# Editing a minibinder against a transposase helix

The binder covered a helical surface near the C-terminus of the target, a transposase, where aromatic, leucine and alanine side chains lay among charged and polar ones. All structures and binding effects described here came from computation, not measurement.

Target sequence: MSKKYKTYTTEFKAEAIKLIEANQGNVSETARQLSISMQTLSNWNTKAKAGTLAGTKQYSPDLNALLEENKKLKQQLKIAEMEREFLKKAAAYFAKESQ

Starting binder, 94 residues: DNYQSPAAAARQKATYELFVKKSKKVIAEKKDLIANAPLSKEEKKLLKKLISIRKKLIAVLEKNLNKPVSEDDLKELIKLVTEAAATLDEYQAQ

This is the structural model for those sequences.
């Protein structure tokens, strides 16, 4: 049974997201229909789009972890590429000094 | 071969100081990775090798900041940067 405190079931949140879609993406109107604040519903919608709202089609805690890992790996690759380029330029510099 | 113009000496010193600064930054970054990242035994070994090479590079560069670099030290510098590049490539292949 849903209580009137600030807690909502996973199922209610998931149905709220479906209703936003049915309302052509109108978060303000959907919040009015559900008698919840637009800020609350907007937060749920943001989480659903990111895959972090349980019970929705896009929910994926494994996907979120993989996306963060992918971002870190791309940054590490970029740093390594810059380091390799510097070392090549240093080698060329020292070779010119030896001539 | 010990002669070096004042302008050339200033350029060499500035270049070597830059290489020392960058090498110290790389050492700090690799030490942080070894301490804090989930690395395999082989990855840690290669990062420690990169740190060792960079420390040797710094030592040779600092020895030569205020004098013409010797032919032997120049060969050592070339060897060290070549080893660092190869070690970095091996690390990235993990």
């Amino acid at each position: 049974m849903s209580k009137k405190y600030k807690t909502y079931t996973t199922e209610f949140k998931a149905e709220a997201i479906k209703l936003i879609e049915a309302n052509q993406g109108n978060v303000s109107e959907t919040a009015r229909q559900l008698s919840i604040s637009m800020q609350t519903l907007s937060n749920w919608n943001t989480k659903a789009k990111a895959g972090t709202l349980a019970g929705t089609k896009q929910y994926s805690p494994d996907l979120n972890a993989l996306l963060e890992e992918n971002k870190k790996l791309k940054q590490q690759l970029k740093i390594a590429e810059m380091e390799r380029e510097f070392l090549k330029k240093a080698a060329a510099y020292f070779a010119k000094e030896s001539q | 071969d010990n002669y070096q113009s004042p302008a050339a000496a200033a350029r060499q010193k500035a270049t070597y100081e830059l290489f020392v600064k960058k090498s110290k930054k790389v050492i700090a970054e690799k030490k942080d990775l070894i301490a804090n990242a989930p690395l395999s035994k082989e990855e840690k070994k290669l990062l420690k090798k990169l740190i060792s090479i960079r420390k040797k590079l710094i030592a040779v560069l600092e020895k030569n900041l205020n004098k013409p670099v010797s032919e032997d030290d120049l060969k050592e510098l070339i060897k060290l940067v070549t080893e660092a590049a190869a070690t970095l490539d091996e690390y990235q292949a993990q």

Binder helices 1 and 3 supplied most of the starting contacts, spanning target Ala80 to Ser98. At each step, a script edited the best design so far, termed the incumbent.

## Step 1: D1S, V26I, R54N

Binder Val26 lay against target Glu83, Arg54 formed a salt bridge with it, and Asp1 made no stable contact. The binder bearing these edits was predicted to outperform the start and became the incumbent. Ile26 additionally reached target Phe86, while Ser1 and Asn54 held no contact. The added hydrophobic packing may have outweighed the lost bridge.

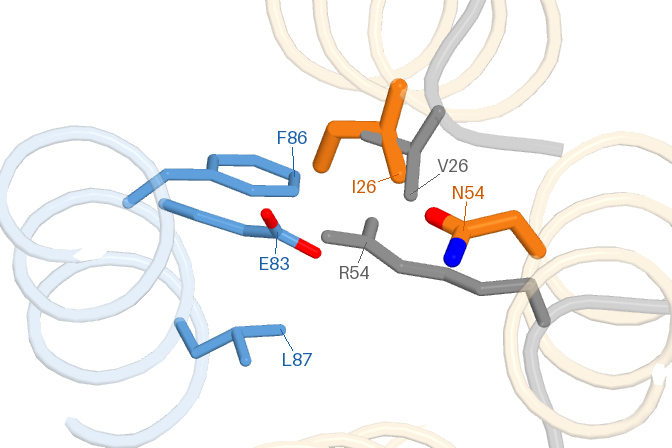
V26I and R54N near target Glu83, Phe86 and Leu87, with old side chains gray, new ones orange and target residues blue. Each close-up shows one of several predicted models, with close polar atoms joined by dashes; the text goes by what most predictions agree on, which may be fewer bonds.

## Step 2: I26V, A84Y

Binder Ile26 contacted target Glu83 and Phe86, and Ala84 met target Leu87. The variant performed worse than the incumbent in prediction. Val26 lost Phe86, while Tyr84 added packing and hydrogen-bonded to Glu83. Binder Val81 lost target Leu87 and Ala90, suggesting that the ring wedged the helices apart.

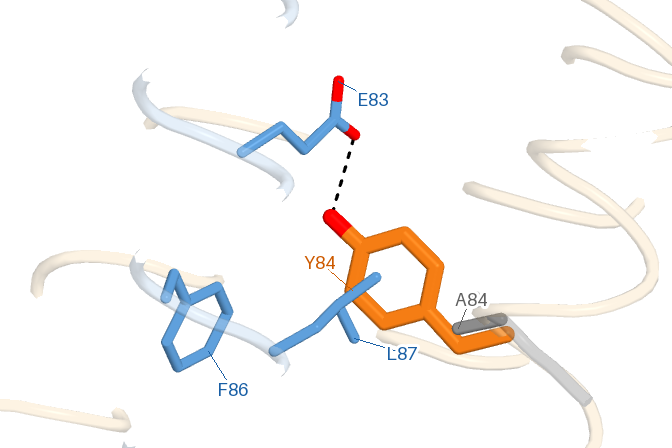
A84Y beside target Glu83, Phe86 and Leu87.

## Step 3: I26F, V69L, D89F, Q92I

Binder Ile26 touched target Glu83 and Phe86, Asp89 paired with target Arg84, and Val69 and Gln92 were peripheral. Modelling suggested essentially unchanged recognition, and the incumbent stayed. The binder docked differently, with Phe26 on target Glu97, Ile92 on target Lys96 and Phe89 unengaged, possibly trading old contacts for comparable ones.

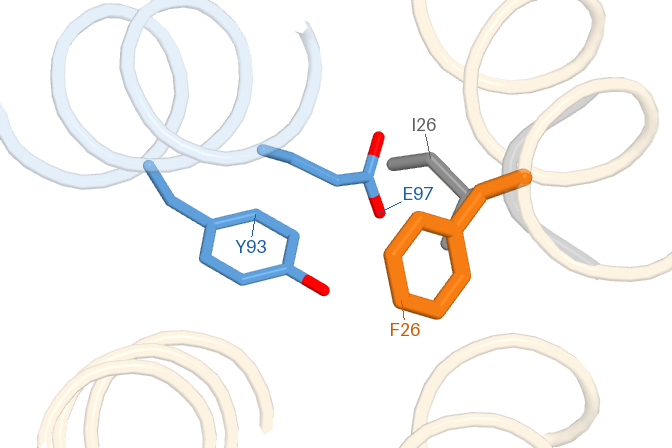
I26F near target Tyr93 and Glu97, with the old binder superposed on the new pose.

## Step 4: E29K, L50H, L57Y

Binder Glu29, Leu50 and Leu57 grazed target Ile79, Glu83 and Phe94, respectively. The edited binder was predicted to underperform the incumbent. Tyr57 packed against Phe94 and the other two stayed marginal, so the contacts did not explain the decline.

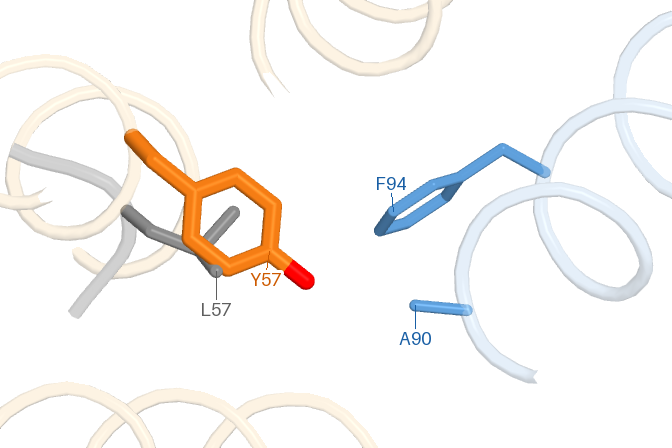
L57Y near target Ala90 and Phe94.

## Step 5: K22R, K25P, K30S, L74W

Binder Lys22 touched target Phe86, Lys25 skimmed Met82, Lys30 paired with Glu83, and Leu74 covered Phe94, Glu97 and Ser98. Predicted performance was on par with the incumbent, which was retained. In a different orientation, Trp74 covered target Ile79, Met82, Glu83 and Phe86, and Arg22 hydrogen-bonded to the Phe94 backbone, perhaps offsetting the lost salt bridge.

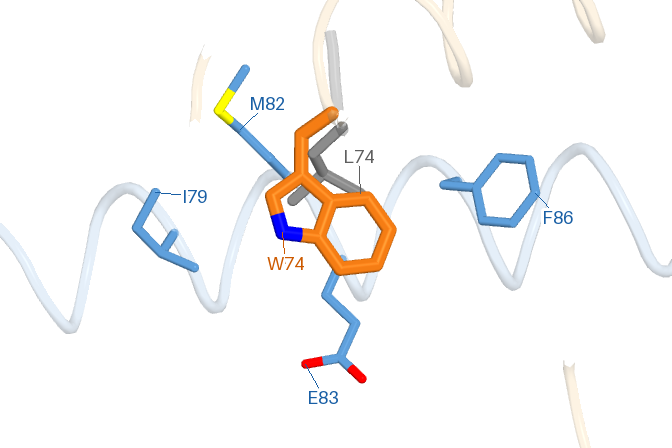
L74W with target Ile79, Met82, Glu83 and Phe86, the old binder superposed on the new pose.

## Step 6: K30F, V81M, A84F

Binder Lys30 paired with target Glu83, Val81 contacted Leu87, Ala90, Ala91 and Phe94, and Ala84 met Leu87. The model suggested that the edits severely hindered recognition. No reliable binding mode emerged, possibly because larger residues at 81 and 84 crowded a close-fitting surface.

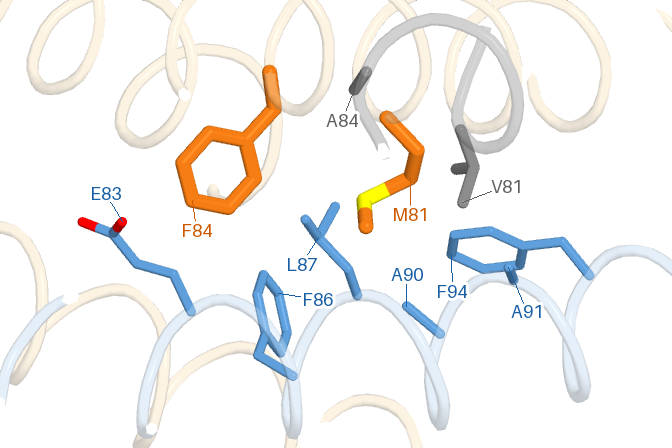
V81M and A84F near target Leu87, Ala90, Ala91 and Phe94.

## Step 7: L50V, I78L

Binder Leu50 grazed target Glu83, and Ile78 rested on target Phe94. The edited binder was predicted to perform like the incumbent and was not kept. Leu78 added target Ala91 and Ala95, but binder Tyr16 lost its hydrogen bond to target Glu97; gains and losses plausibly cancelled.

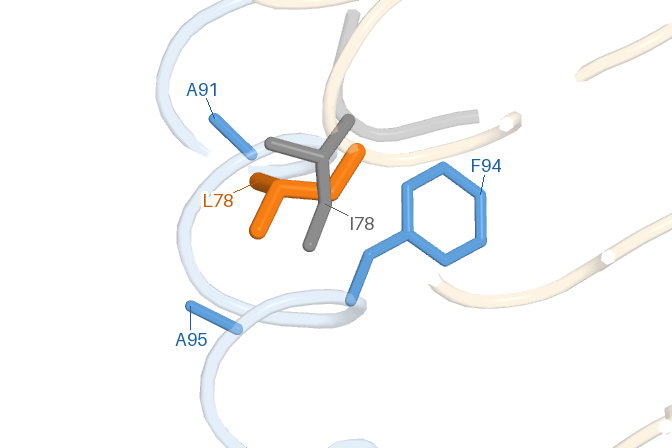
I78L beside target Ala91, Phe94 and Ala95.

## Step 8: S23N, K30L, V81I

Binder Ser23 brushed target Phe86, Lys30 paired with Glu83, and Val81 spanned the patch from Leu87 to Phe94. The variant's computed performance matched the incumbent without displacing it. Asn23 met Phe86, Leu30 met target Ile79, and Ile81 lost Leu87. New packing may have compensated for the missing salt bridge.

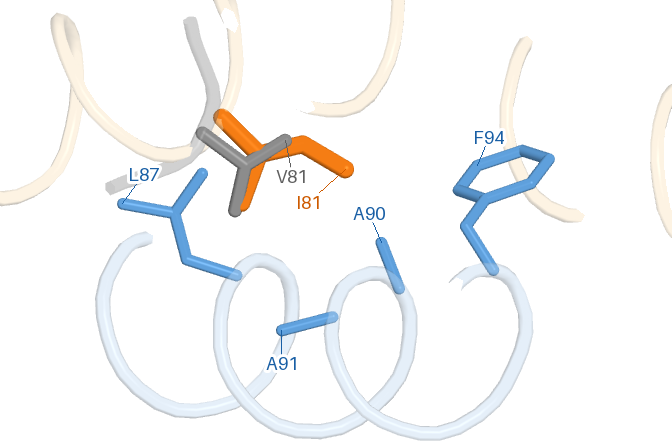
V81I with target Leu87, Ala90, Ala91 and Phe94.

## Step 9: E29L, L33N

Binder Glu29 and Leu33 lightly touched target Ile79 and Gln76, respectively. Modelled recognition hardly changed, leaving the incumbent in place. Leu29 settled against Ile79 while Asn33 disengaged, apparently an even exchange at the interface edge.

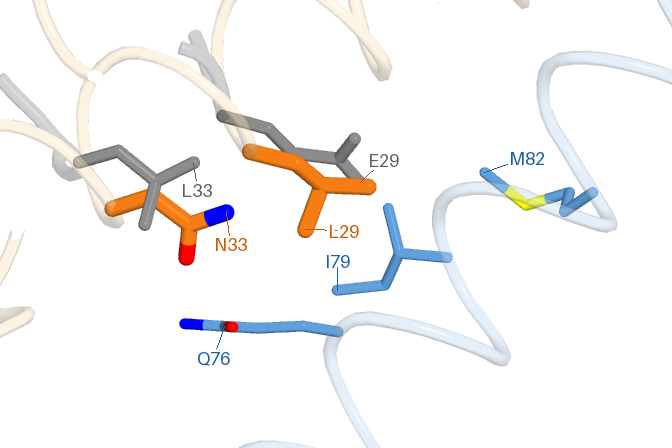
E29L and L33N near target Gln76, Ile79 and Met82.

## Step 10: L50F, L57Y, L88H

Binder Leu88 lay on target Glu83 and Arg84, whereas Leu50 and Leu57 made only glancing contact. The edited binder performed like the incumbent in prediction and was set aside. It adopted another pose, with Phe50 on target Tyr93, Tyr57 on Phe86 and Phe94, and His88 hydrogen-bonded to Glu97. The rearrangement obscured individual effects.

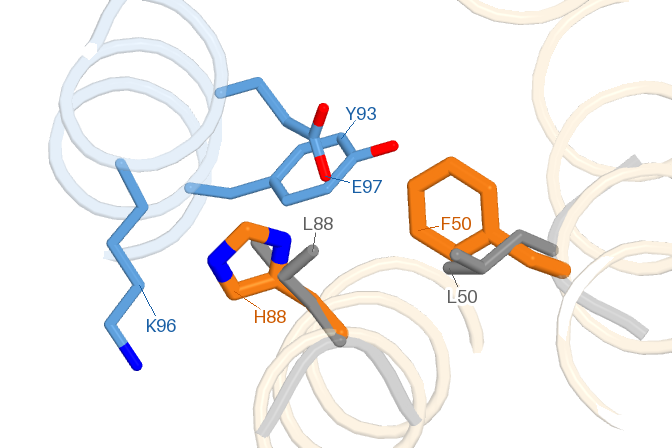
L88H and L50F near target Tyr93, Lys96 and Glu97, the old binder superposed on the new pose.

## Step 11: Y16V, I26L, K30Y, V81K

Binder Tyr16 hydrogen-bonded to target Glu97, Ile26 and Lys30 engaged Glu83, and Val81 faced the hydrophobic patch. The variant was predicted to perform far worse than the incumbent. It could not be placed confidently; burying a charge at 81 and removing the Tyr16 ring were both plausible causes.

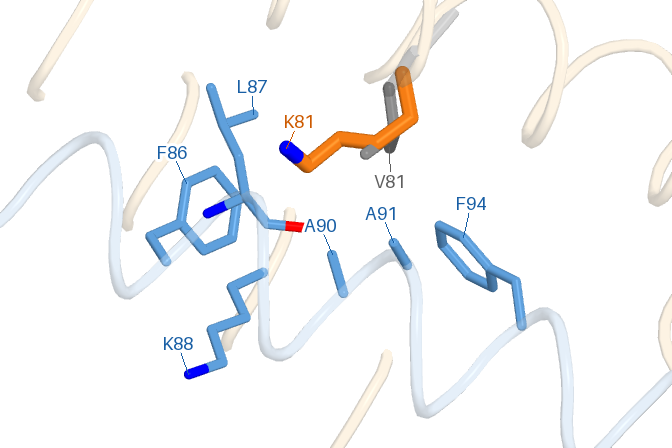
V81K near target Leu87, Ala91 and Phe94, with the variant superposed on the earlier pose.

## Step 12: T15V, F19L, K22R

Binder Phe19 spanned target Phe86, Ala90, Tyr93 and Phe94, flanked by binder Thr15 on Tyr93 and Lys22 on Phe86. The model suggested that the edits hindered recognition. Val15 and Arg22 kept their partners, but Leu19 lost Ala90 and Tyr93, probably lacking the ring's reach.

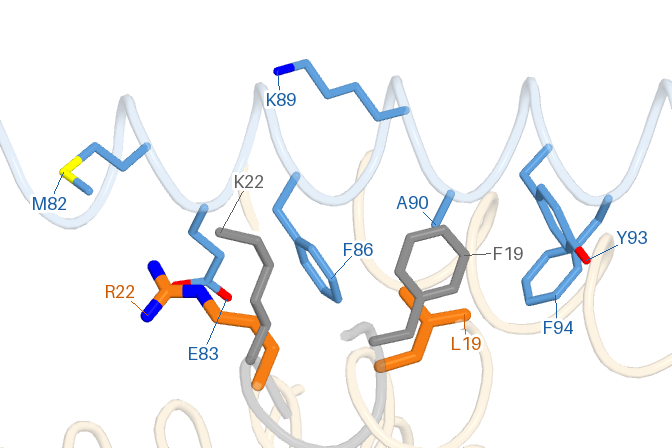
F19L and K22R beside target Phe86, Ala90, Tyr93 and Phe94.

## Step 13: F19M, E29I, L77F, A84R

Binder Phe19 and Leu77 shared target Phe94, Ala84 met Leu87, and Glu29 grazed Ile79. The edited binder was predicted to underperform the incumbent by a wide margin. No dependable pose remained, perhaps reflecting the lost ring at 19 or the bulky, charged arginine at 84.

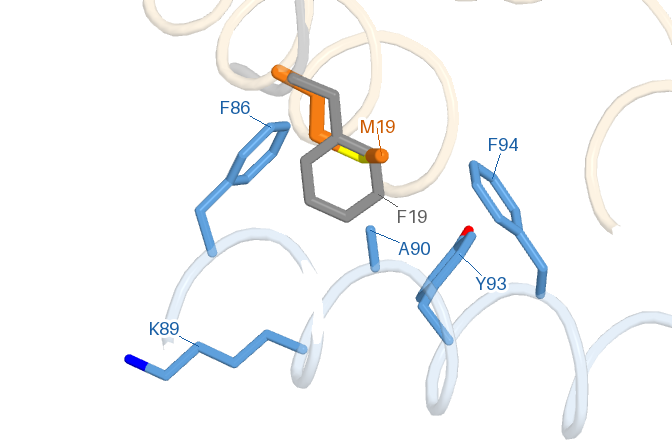
F19M near target Phe86, Tyr93 and Phe94, with the variant superposed on the earlier pose.

## Step 14: F19L, L74D, L77H

Binder Phe19, Leu74 and Leu77 all contacted target Phe94. Against the target, the variant's computed performance fell far below the incumbent's. Its placement was uncertain, but aspartate and histidine probably disrupted the nonpolar enclosure around Phe94.

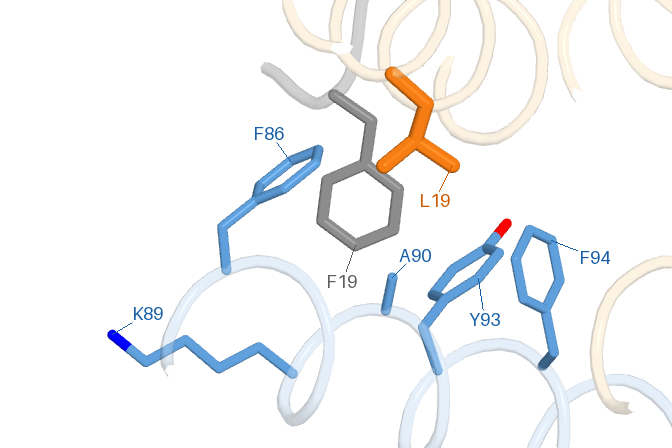
F19L with target Phe86, Tyr93 and Phe94.

## Step 15: K22I, E29G, L57M, Q92M

Binder Lys22 lay on target Phe86, while Glu29, Leu57 and Gln92 scarcely reached the target. The model suggested enhanced recognition, and all four edits were carried forward. Ile22, Met57 and binder Ser23 contacted Phe86, Met92 reached target Tyr5 and Ala80, and Gly29 stayed marginal. Fuller nonpolar burial of Phe86 may have helped, although no edit was isolated.

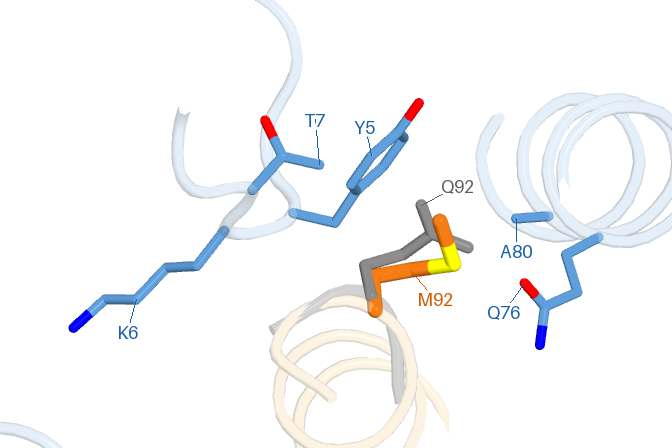
Q92M near target Tyr5 and Ala80, with the old binder superposed on the new pose.

## Step 16: K30H, L33A

Binder Lys30 paired with target Glu83, and Leu33 now lay against target Gln75, Gln76 and Ile79. The binder bearing both edits was predicted to outperform the incumbent and replaced it. His30 hydrogen-bonded to Gln76 and Glu83, Ala33 retained Gln76, and binder Pro38 shifted from target Lys72 to Glu69 and Leu73. The smaller alanine may have let histidine bridge two polar partners.

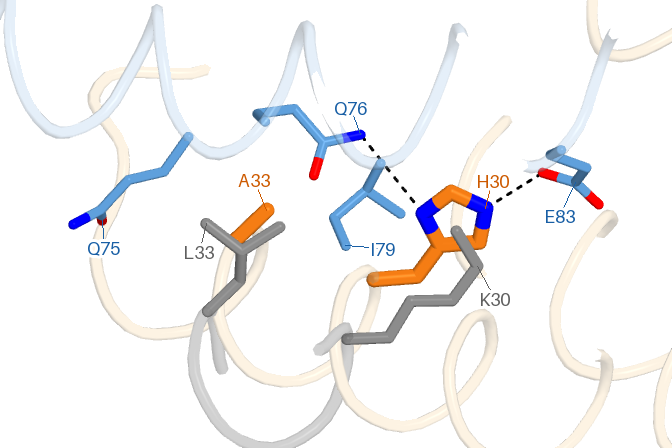
K30H and L33A with target Gln75, Gln76, Ile79 and Glu83.

## Step 17: L77V, A84F

Binder Leu77 touched target Phe94, and Ala84 met target Leu87. The variant performed far worse than the incumbent in prediction. Val77 kept Phe94 and Phe84 added target Glu83 and Phe86, but binder Tyr16 lost target Glu97 and binder Ser23 lost Phe86. Bulk at 84 may again have disturbed the fit, though the shorter Val77 could have contributed.

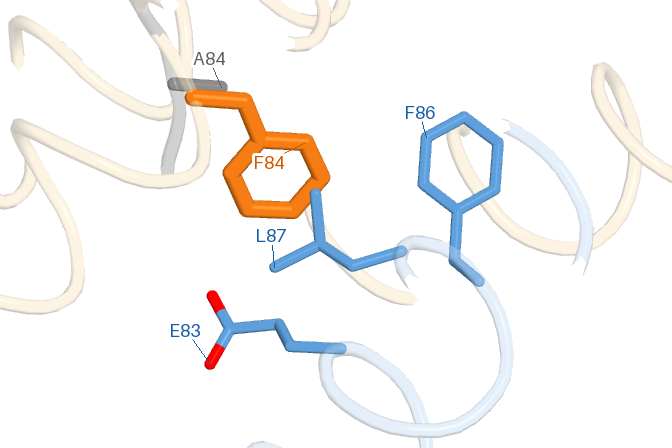
A84F near target Glu83, Phe86 and Leu87, with the old binder superposed on the new pose.

## The final design and the target's preferences

The best design came from step 16 and carried D1S, K22I, V26I, E29G, K30H, L33A, R54N, L57M and Q92M. It was predicted to perform far better than the start, with a confidently modelled interface.

Final sequence: SNYQSPAAAARQKATYELFVKISKKIIAGHKDAIANAPLSKEEKKLLKKLISINKKMIAVLEKNLNKPVSEDDLKELIKLVTEAAATLDEYMAQ

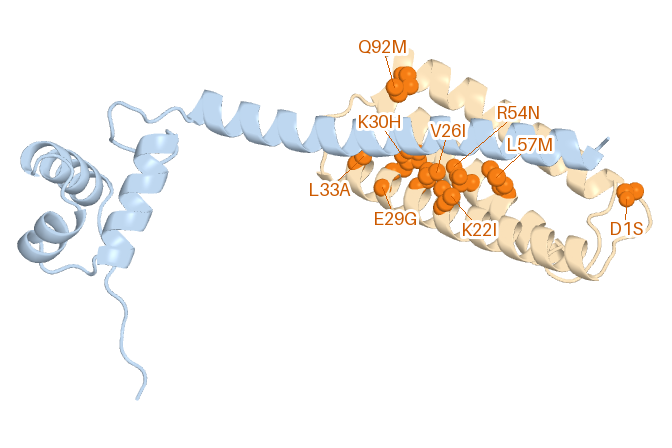
The final complex, with the target pale blue, the binder pale orange and side chains changed from the start as orange spheres.

The predictions favored hydrophobic cover for the target's aromatic stretch: phenylalanine at binder position 19, nonpolar side chains at 22, 26 and 57 around target Phe86, and aliphatic ones at 61, 74, 77, 78 and 81 around target Phe94. Hydrogen-bonding residues flanked this core, with binder Tyr16 engaging target Glu97, binder His30 and Asn54 engaging target Glu83, and binder His30 and Tyr91 engaging target Gln76.

They also favored keeping a small alanine at 84, opposite target Leu87. Every variant that enlarged it, replaced binder Phe19 or Leu77, or put a charge at 74 or 81 fared worse, although each carried other edits too. Added contacts alone did not ensure better predicted binding, particularly when existing ones were lost.